The target was a CAP domain-containing protein from Chitinophagaceae.

Target sequence: MNQHRREIGKPELKMIDPASTAAEKHSANMAARRTGFGHEGFEDRVGNVGKQIGGISGAAENVAYGELTAQEVVNGWLHSPGHKKNIEGNYNLTGIGVAKDKNGTIFYTQIFLRK

Starting nanobody, numbered sequentially along the chain: QVQLQESGGGLVQAGGSLTLSCAVSGLISKIVVMGWFRQAPGKEREFVAAIDLVFDKTYYTDSVKGRFTISRDNAKNTVFLQMNSLKPEDTAVYYCAAIILMLPGSYPRPGAYNYWGQGTQVTVSS

In silico complex, binder last:
Amino acid sequence: MNQHRREIGKPELKMIDPASTAAEKHSANMAARRTGFGHEGFEDRVGNVGKQIGGISGAAENVAYGELTAQEVVNGWLHSPGHKKNIEGNYNLTGIGVAKDKNGTIFYTQIFLRK
Amino acid sequence: QVQLQESGGGLVQAGGSLTLSCAVSGLISKIVVMGWFRQAPGKEREFVAAIDLVFDKTYYTDSVKGRFTISRDNAKNTVFLQMNSLKPEDTAVYYCAAIILMLPGSYPRPGAYNYWGQGTQVTVSS
């Protein structure tokens, strides 16, 4: 992901633990069917991260599921215009979380933040 | 990796019924969504129905709601499209397709599907 951002002249994203923890929780909730597939609870989860890091000025989120590697997921997002916009967006912080359900399906969440 | 084979197409009179089958083989565990599309002569491939195998949800295009039912047989790795109350405008080649990476809202787009069958002709006479 940061290689793609370097190619288009964007600053690299820094991985931060609060964002990754929030992303992992959301992936686990989708994997357990506690939420549907999508962005349910997005405002609460990024707001909580914002509190932990002293505020944010912007946020976005990408989700996916399948039995695929992280590289394959990033490639899939880059071929989806809405998800590609998030990857290329004006953000400087990120977090990635994964969770596997009982059948081996892997849920991915990536949170993008501007601080 | 994944092979899809449709069957069950044919000629039927308007008002009739057909059941299409899609046999799935290969790396079946990677599949997260199965879908049906159709293409009439001179038209673009059109979404018909999808079943999300992870969340057990079904989706239909508006023109087939209440007439078509997508389902699966867990024991046989087969996906079905039950088509009732068929109309001449349902005439098309029907394709089954599979997604291995699901993104929000992707199921109606042909570009989201990684594997495709060869198609089966459905002809509805008036």
């Amino acid at each position: 992901m940061n290689q793609h951002r370097r190619e288009i002249g964007k600053p690299e994203l820094k991985m931060i633990d609060p964002a990754s923890t929030a992303a992992e929780k959301h992936s686990a909730n989708m994997a357990a069917r506690r939420t549907g597939f999508g962005h349910e609870g997005f405002e609460d989860r990024v707001g909580n991260v914002g509190k932990q890091i002293g505020g944010i000025s912007g946020a976005a989120e990408n989700v996916a599921y399948g039995e695929l590697t992280a590289q394959e997921v990033v490639n899939g997002w880059l071929h989806s215009p809405g998800h590609k916009k998030n990857i290329e967006g004006n953000y400087n912080l990120t977090g990635i979380g994964v969770a596997k359900d009982k059948n081996g399906t892997i849920f991915y969440t990536q949170i993008f933040l501007r601080k | 990796q994944v092979q899809l084979q449709e069957s069950g197409g044919g000629l039927v009179q308007a008002g009739g019924s057909l059941t299409l089958s899609c046999a799935v083989s290969g790396l079946i565990s990677k599949i997260v969504v199965m879908g049906w599309f159709r293409q009439a002569p001179g038209k673009e491939r059109e979404f018909v129905a999808a079943i999300d195998l992870v969340f057990d949800k079904t989706y239909y295009t508006d023109s087939v709601k209440g007439r078509f039912t997508i389902s699966r047989d867990n024991a046989k790795n087969t996906v079905f499209l039950q088509m009732n109350s068929l109309k001449p405008e349902d005439t098309a080649v029907y394709y089954c397709a599979a997604i291995i990476l699901m993104l929000p809202g992707s199921y109606p787009r042909p570009g989201a599907y990684n594997y495709w069958g060869q198609g089966t002709q459905v002809t509805v006479s008036s």

All the structures and binding effects described here came from a prediction model, not from laboratory experiments.

The first candidate made four substitutions in the nanobody, Val32→Lys in CDR1 and Leu101→Asp, Leu103→Ala and Pro104→Ile in CDR3: probably a far worse binder than the start. Originally, Val32 had rested on the target's Tyr65, Leu101 on Leu68 and Val73, Leu103 on Ala64, Trp77 and His83, and Pro104 on Phe37 and Val63. The model could not place the variant reliably. Bringing charges onto this largely nonpolar surface while trimming a leucine was plausibly costly, and the starting design remained the reference.

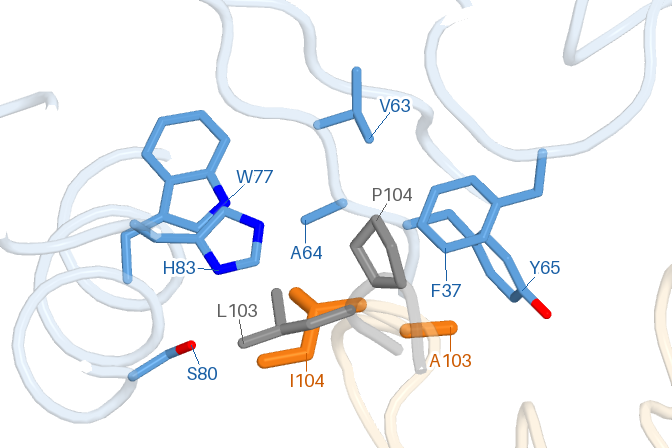
Pro104→Ile and Leu103→Ala, laid onto the starting pose near the target's Phe37, Val63, Trp77 and His83, with old side chains gray, new ones orange and target residues blue. The close-ups each come from a single predicted structure, whose polar contacts are dashed; the text follows the consensus of the predictions, so the two can differ.

The model suggested that Leu101→Thr with Leu103→Asn left affinity lower than before. Thr101 still touched the target's Leu68 and Val73, while Asn103 lost Ala64 but hydrogen bonded to Trp77 and His83. Elsewhere, the binder's Pro104 reached the target's His83 and Arg109 bonded to the backbone of His79, but Phe55 lost Gly36. The new hydrogen bonds apparently did not repay the loss of nonpolar bulk.

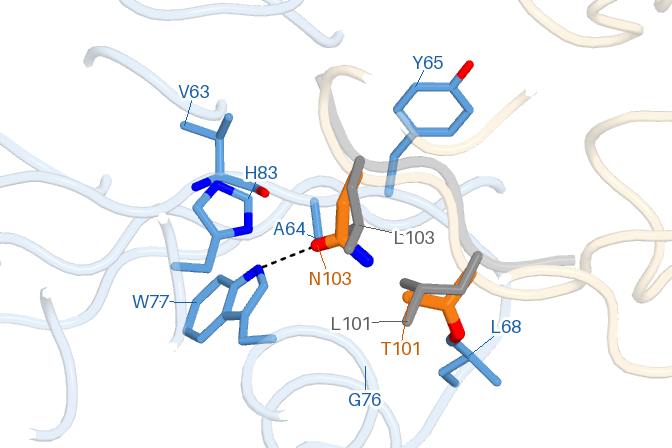
Leu103→Asn and Leu101→Thr beside the target's Ala64, Leu68, Trp77 and His83.

Carrying Val32→Gly, Val54→Thr, Phe55→Leu and Leu101→Tyr, the binder was predicted to be severely impaired. In the reference's CDR2, Val54 lay against the target's Tyr65 and Thr105 and made a backbone hydrogen bond to Arg33, while Phe55 nestled among Arg33, Gly36, Phe37, Tyr65 and Phe107. No dependable binding mode emerged, perhaps because three residues around the target's Tyr65 became smaller or more polar at once.

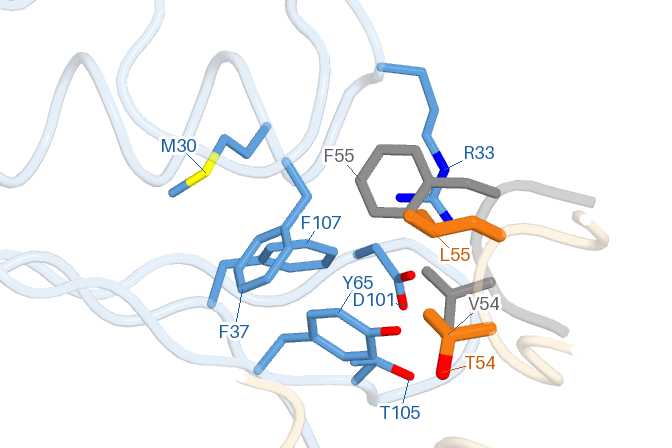
Phe55→Leu and Val54→Thr near the target's Arg33, Phe37, Tyr65 and Phe107.

If I had to sum up the prediction for Val33→Ala, Leu101→His, Leu103→Gly and Arg109→His, it would be "much worse". The binder's Val33 and Arg109 had only grazed the target's Tyr65 and Ser80, respectively. The new pose was too uncertain to read, but the two leucines seemed the likelier loss, since histidine is more polar and glycine has no side chain to bury.

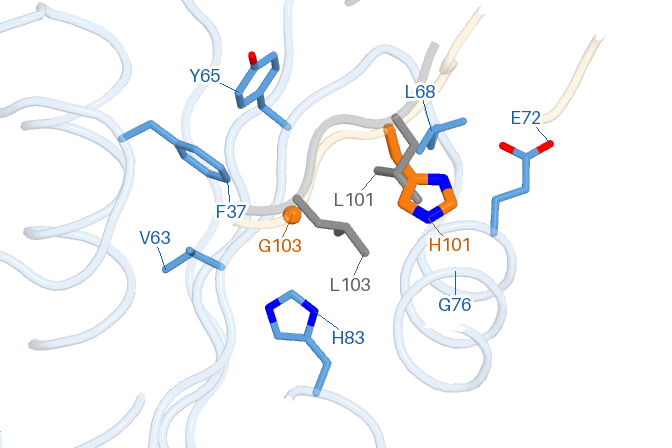
Leu101→His and Leu103→Gly near the target's Tyr65, Leu68 and His83.

In terms of predicted binding, Val54→Thr, Phe55→Tyr, Leu101→Gly and Arg109→His made the nanobody far inferior to the reference. Again it found no convincing placement. The CDR2 substitutions added hydroxyl groups beside the target's aromatic rings, and glycine removed the side chain that had covered the target's Leu68 and Val73. Either could have hurt.

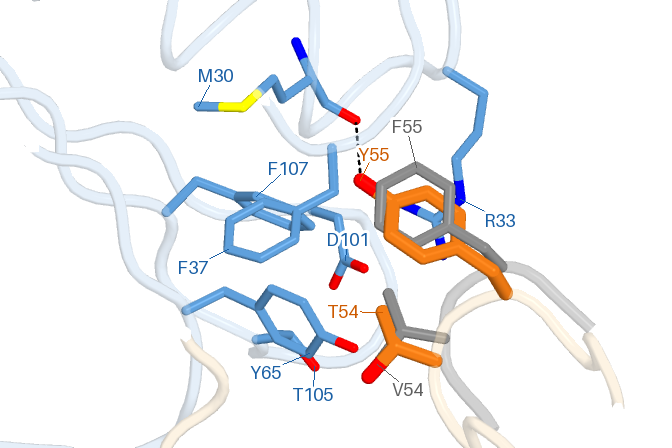
Phe55→Tyr and Val54→Thr near the target's Arg33, Phe37, Tyr65 and Thr105.

Next came Ile100→Phe, Leu101→Arg, Leu103→Ile and Pro104→Arg, all in CDR3: probably a much weaker binder. Ile100 had merely skimmed the target from Tyr65 to Leu68, but the other three positions had made close, largely nonpolar contacts. Without a trustworthy pose, I could only infer that long, charged arginines suited those sites poorly.

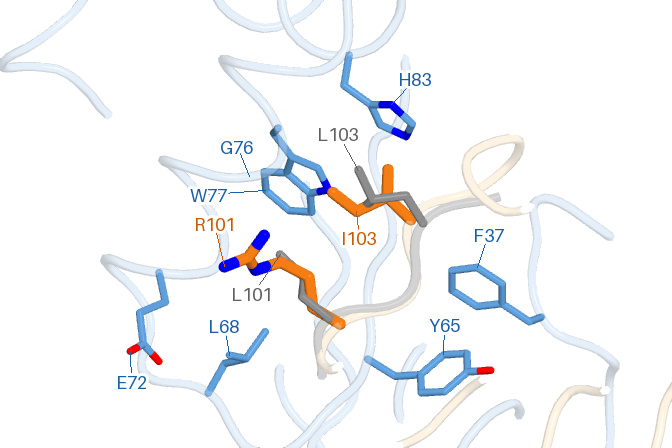
Leu103→Ile and Leu101→Arg near the target's Leu68, Glu72, Trp77 and His83.

The model suggested that Ser29→Asn, Val32→Leu, Val33→Gly and Leu101→Phe left affinity far lower than before. Ser29 had only brushed the target's Glu67, whereas Val32 and Leu101 had sat directly against the target. Their replacements were still hydrophobic, yet the complex could not be modelled with confidence. The larger side chains may have crowded the fit, or glycine may have loosened CDR1.

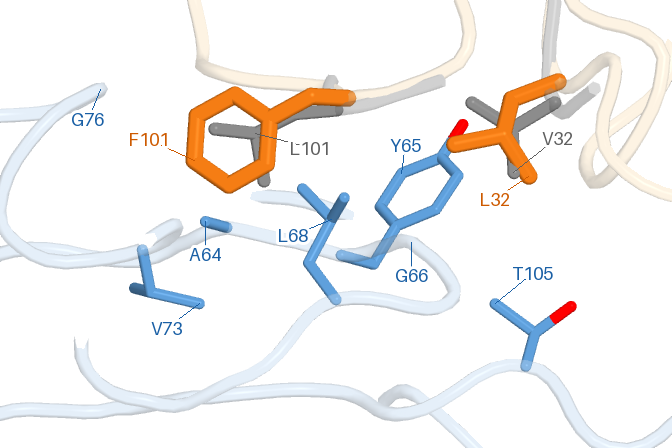
Leu101→Phe and Val32→Leu near the target's Tyr65, Leu68 and Val73.

With Ile28→Thr, Ser29→Arg and Lys30→Arg in CDR1 and Arg109→Lys in CDR3, the binder showed improved predicted binding. Ser29 and Lys30 had hardly touched the target's Glu67. Now Arg29 lay against the target's Leu68 and formed a salt bridge with Glu72. Arg30 leaned on the target's Glu67 and Asn103, hydrogen bonding to the former through its own backbone and to the backbone of the latter.

Neither Thr28 nor Lys109 held a steady contact, so the arginines were the likeliest source of the gain. Their reach and positive charge seemed well matched to this acidic stretch of the target. The candidate became the reference, with all four substitutions carried forward.

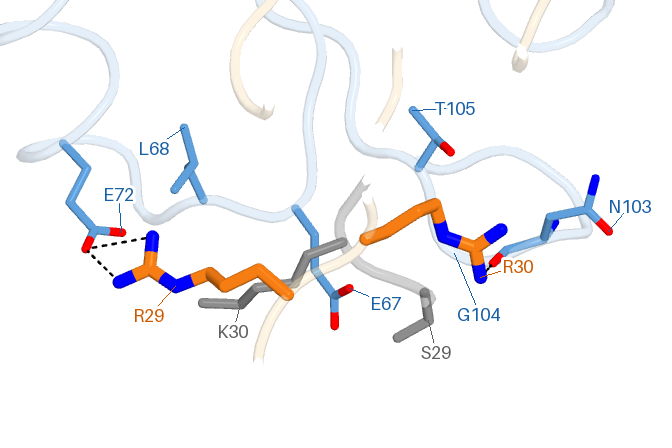
Lys30→Arg and Ser29→Arg beside the target's Glu67, Leu68, Glu72 and Asn103.

In a word, the forecast for Val33→Ala with Ile100→Leu was "better". Ala33 gave up a faint contact with the target's Tyr65, while Leu100 settled against the target's Leu68, which isoleucine had only skimmed. Leucine branches farther from the backbone and may have fitted more snugly, although the two substitutions were not tested separately. Both entered the new reference.

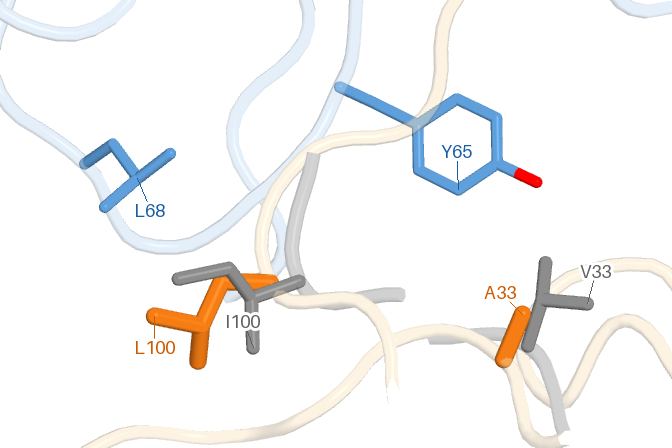
Ile100→Leu and Val33→Ala near the target's Tyr65 and Leu68.

As for binding the target, Arg30→Lys, Asp52→Trp, Leu101→Phe and Leu103→Thr were expected to put the nanobody far behind the reference. Asp52, in CDR2, had hydrogen bonded to the target's Tyr65, and Leu101 had by now been touching Ala64 and Tyr65 as well as Leu68 and Val73. The variant had no reliable pose. Swapping a small hydrogen bond acceptor for bulky tryptophan was one plausible cause among several.

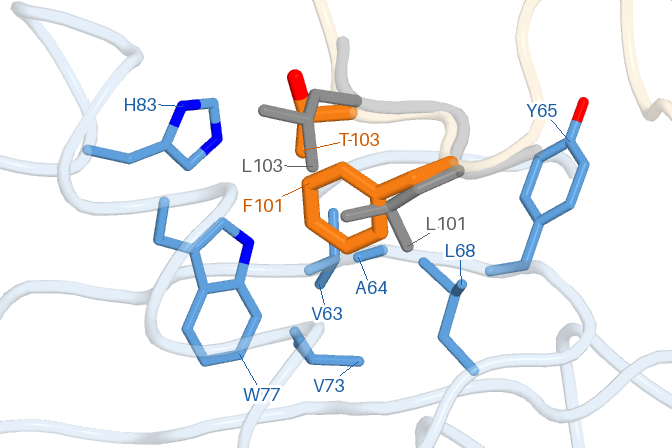
Leu101→Phe and Leu103→Thr near the target's Ala64, Leu68, Val73 and Trp77.

Another candidate combined Thr28→Ile, Arg29→Ser, Ile99→Leu and Leu100→Arg: probably a worse binder. Positions 28 and 99 made no lasting contact before or after. Ser29 lost the salt bridge to the target's Glu72, and Arg100 took it over while still touching Leu68. However, the binder's Arg30 lost its hydrogen bonds and Leu101 slipped off the target's Ala64. Reaching the same glutamate from CDR3 was apparently no substitute for holding CDR1 in place.

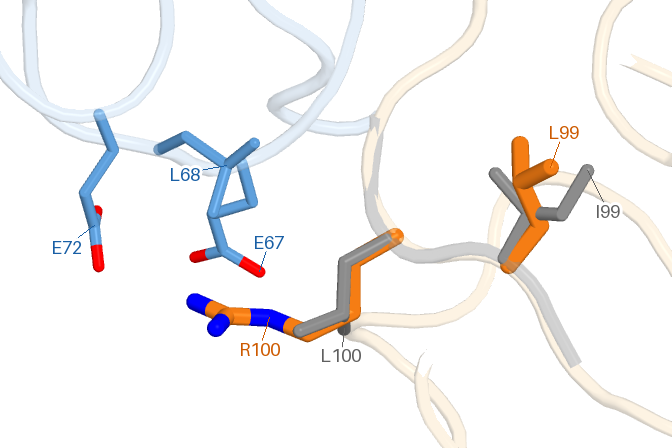
Leu100→Arg and Ile99→Leu near the target's Glu67, Leu68 and Glu72.

According to the model, Arg30→Leu, Leu100→Phe, Leu101→Ile and Pro104→Val lowered affinity. Leu30 kept the backbone hydrogen bond to the target's Glu67 and touched Thr105, but lost Asn103. Phe100 made only glancing contact, Ile101 retained just the target's Leu68, and Val104 kept Phe37 while losing Val63 and His83. All the replacements were hydrophobic, which suggested that shape mattered as well as greasiness.

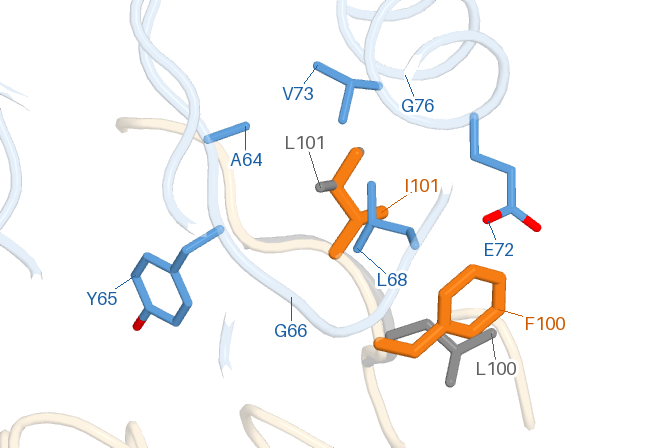
Leu101→Ile and Leu100→Phe beside the target's Ala64, Tyr65, Leu68 and Val73.

Carrying Arg29→Ser, Leu101→Ile, Pro104→Ile and Pro110→Leu, the nanobody was heavily impaired in modelled binding. The salt bridge to the target's Glu72 disappeared, and the binder's Arg30 again lost its hydrogen bonds. Ile101 touched only the target's Leu68, Ile104 held Phe37 and Val63 but not His83, and position 110 stayed out of steady contact. Weakening CDR1 and CDR3 together could explain the size of the drop.

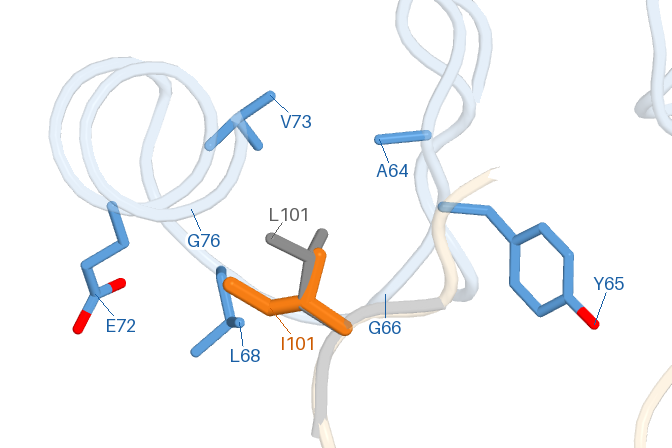
Leu101→Ile beside the target's Ala64, Tyr65, Leu68 and Val73.

My summary of the prediction for Val54→Leu, Phe55→Gln, Leu101→Ile and Leu103→Met would be "far worse". Leu54 kept the target's Tyr65 but lost Thr105 and the hydrogen bond to Arg33. Gln55 scarcely reached the target's Arg33 and abandoned the aromatic cluster. CDR3 changed less: Ile101 lost only Tyr65, and Met103 lay along the target's Gly76, Trp77 and Ser80 instead of Ala64, Trp77 and His83. The loss of CDR2 packing looked like the main problem.

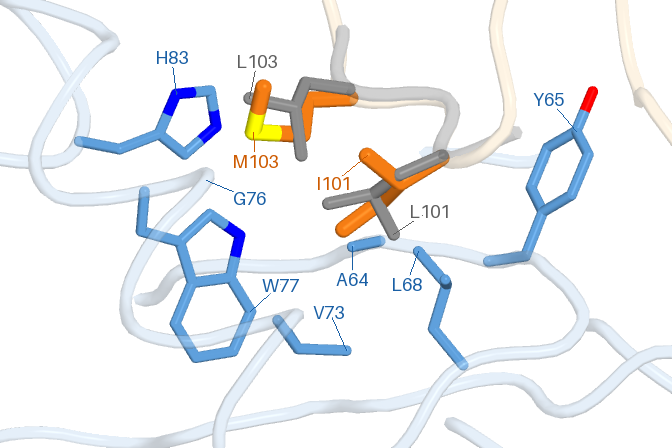
Leu103→Met and Leu101→Ile beside the target's Leu68, Val73, Gly76 and Trp77.

For target binding, Arg29→Leu, Val54→Ile, Phe55→Leu and Leu100→Thr presumably left the binder far below the reference, going by the model. Ile54 preserved valine's contacts, but Leu55 no longer reached the target's Gly36 or Phe107, and Thr100 only skimmed the surface. Leu29 could not form a salt bridge to the target's Glu72. The binder's Arg30 took up that role at the expense of its earlier hydrogen bonds, and Leu101 gained the target's Gly76. These gains seemed too small to offset losses across all three loops.

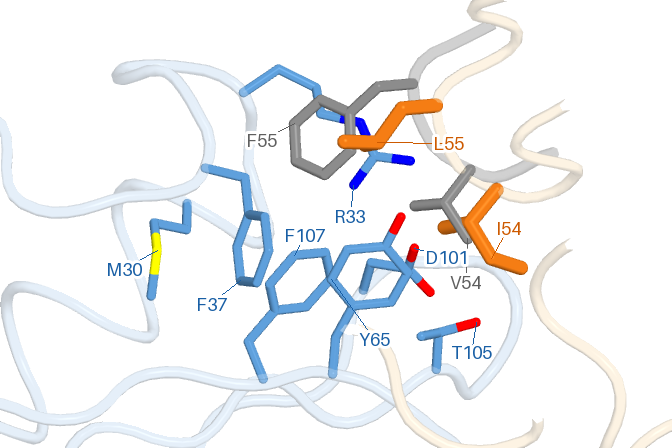
Phe55→Leu and Val54→Ile beside the target's Arg33, Phe37, Tyr65 and Phe107.

Then came Ile99→Leu, Leu103→Met, Pro108→Ser and Asn114→Asp, all in CDR3: probably a better binder. Only position 103 touched the target consistently. Met103 gave up the target's Ala64, kept Trp77 and His83, and added Gly76 and Ser80, as might suit a longer, more flexible nonpolar chain. Methionine had also appeared in a candidate predicted to be far worse, but here CDR2 was intact. The other substitutions may have helped by shaping the loop, and all four passed into the new reference.

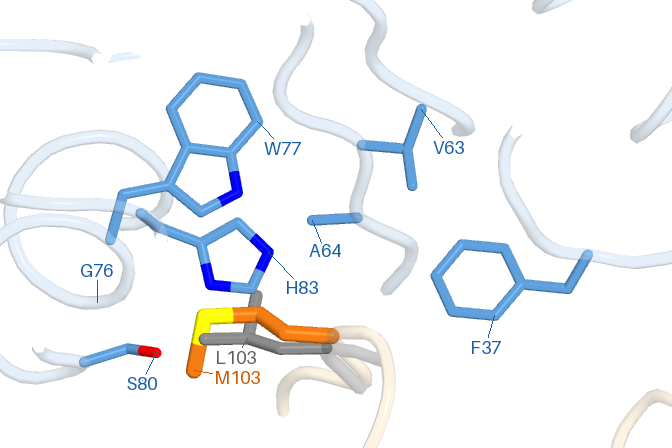
Leu103→Met beside the target's Gly76, Trp77, Ser80 and His83.

The model indicated that Arg30→Tyr with Leu100→Lys left affinity far lower than before. Tyr30 still rested on the target's Glu67 but lost the hydrogen bonds to it and to Asn103. Lys100 gave up leucine's close contact with the target's Leu68, and the binder's unchanged Arg29 lost its salt bridge to Glu72. Once again, the neighboring CDR1 arginines appeared to depend on each other, and the reference stayed as it was.

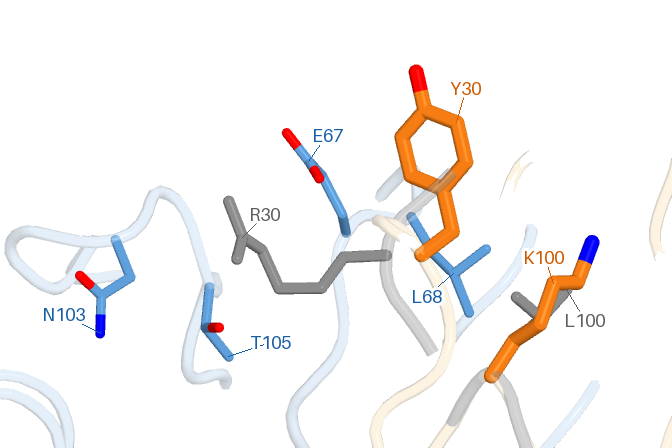
Arg30→Tyr and Leu100→Lys near the target's Glu67, Leu68 and Asn103.

The best design overall was that reference, which carried Ile28→Thr, Ser29→Arg, Lys30→Arg, Val33→Ala, Ile99→Leu, Ile100→Leu, Leu103→Met, Pro108→Ser, Arg109→Lys and Asn114→Asp. It was predicted to bind far better than the start, with moderate confidence in the modelled interface.

Final sequence: QVQLQESGGGLVQAGGSLTLSCAVSGLTRRIVAMGWFRQAPGKEREFVAAIDLVFDKTYYTDSVKGRFTISRDNAKNTVFLQMNSLKPEDTAVYYCAALLLMMPGSYSKPGAYDYWGQGTQVTVSS

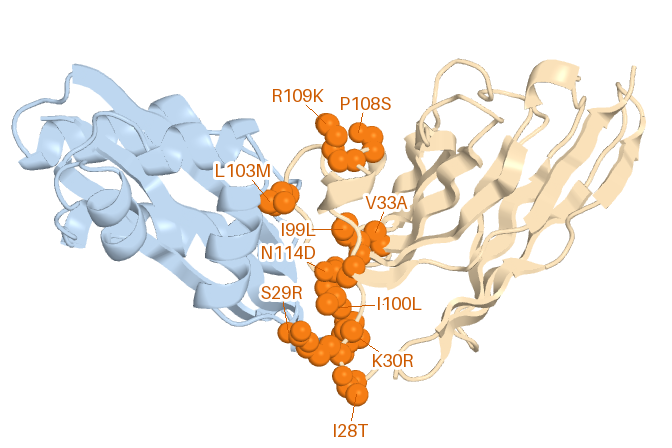
The whole final complex, with the target pale blue, the binder pale orange and side chains that differ from the start shown as orange spheres.

Against this target, the predictions favored a closely fitted hydrophobic core built around the target's Tyr65. On the binder, that meant small, nonpolar valines at 32 and 54, a hydrogen bond acceptor at Asp52, and an aromatic Phe55 against the target's Phe37, Tyr65 and Phe107. In CDR3, they favored leucines at 100 and 101 over the target's Leu68, a flexible Met103 along Gly76, Trp77, Ser80 and His83, and Pro104 against Phe37 and Val63. The binder's Met102, never varied, touched the target's Phe37 and paired backbone to backbone with Tyr65.

Positive charge was favored in CDR1, with Arg29 reaching the target's Glu72 and Arg30 holding Glu67 and Asn103. The things to avoid were removing either arginine, putting charged or small polar side chains at binder positions 100, 101 and 103, and replacing Phe55 or Leu101, even with similar residues. Every candidate that changed Leu101 was predicted to bind worse, but since substitutions always came in groups, these preferences remained inferences about each position.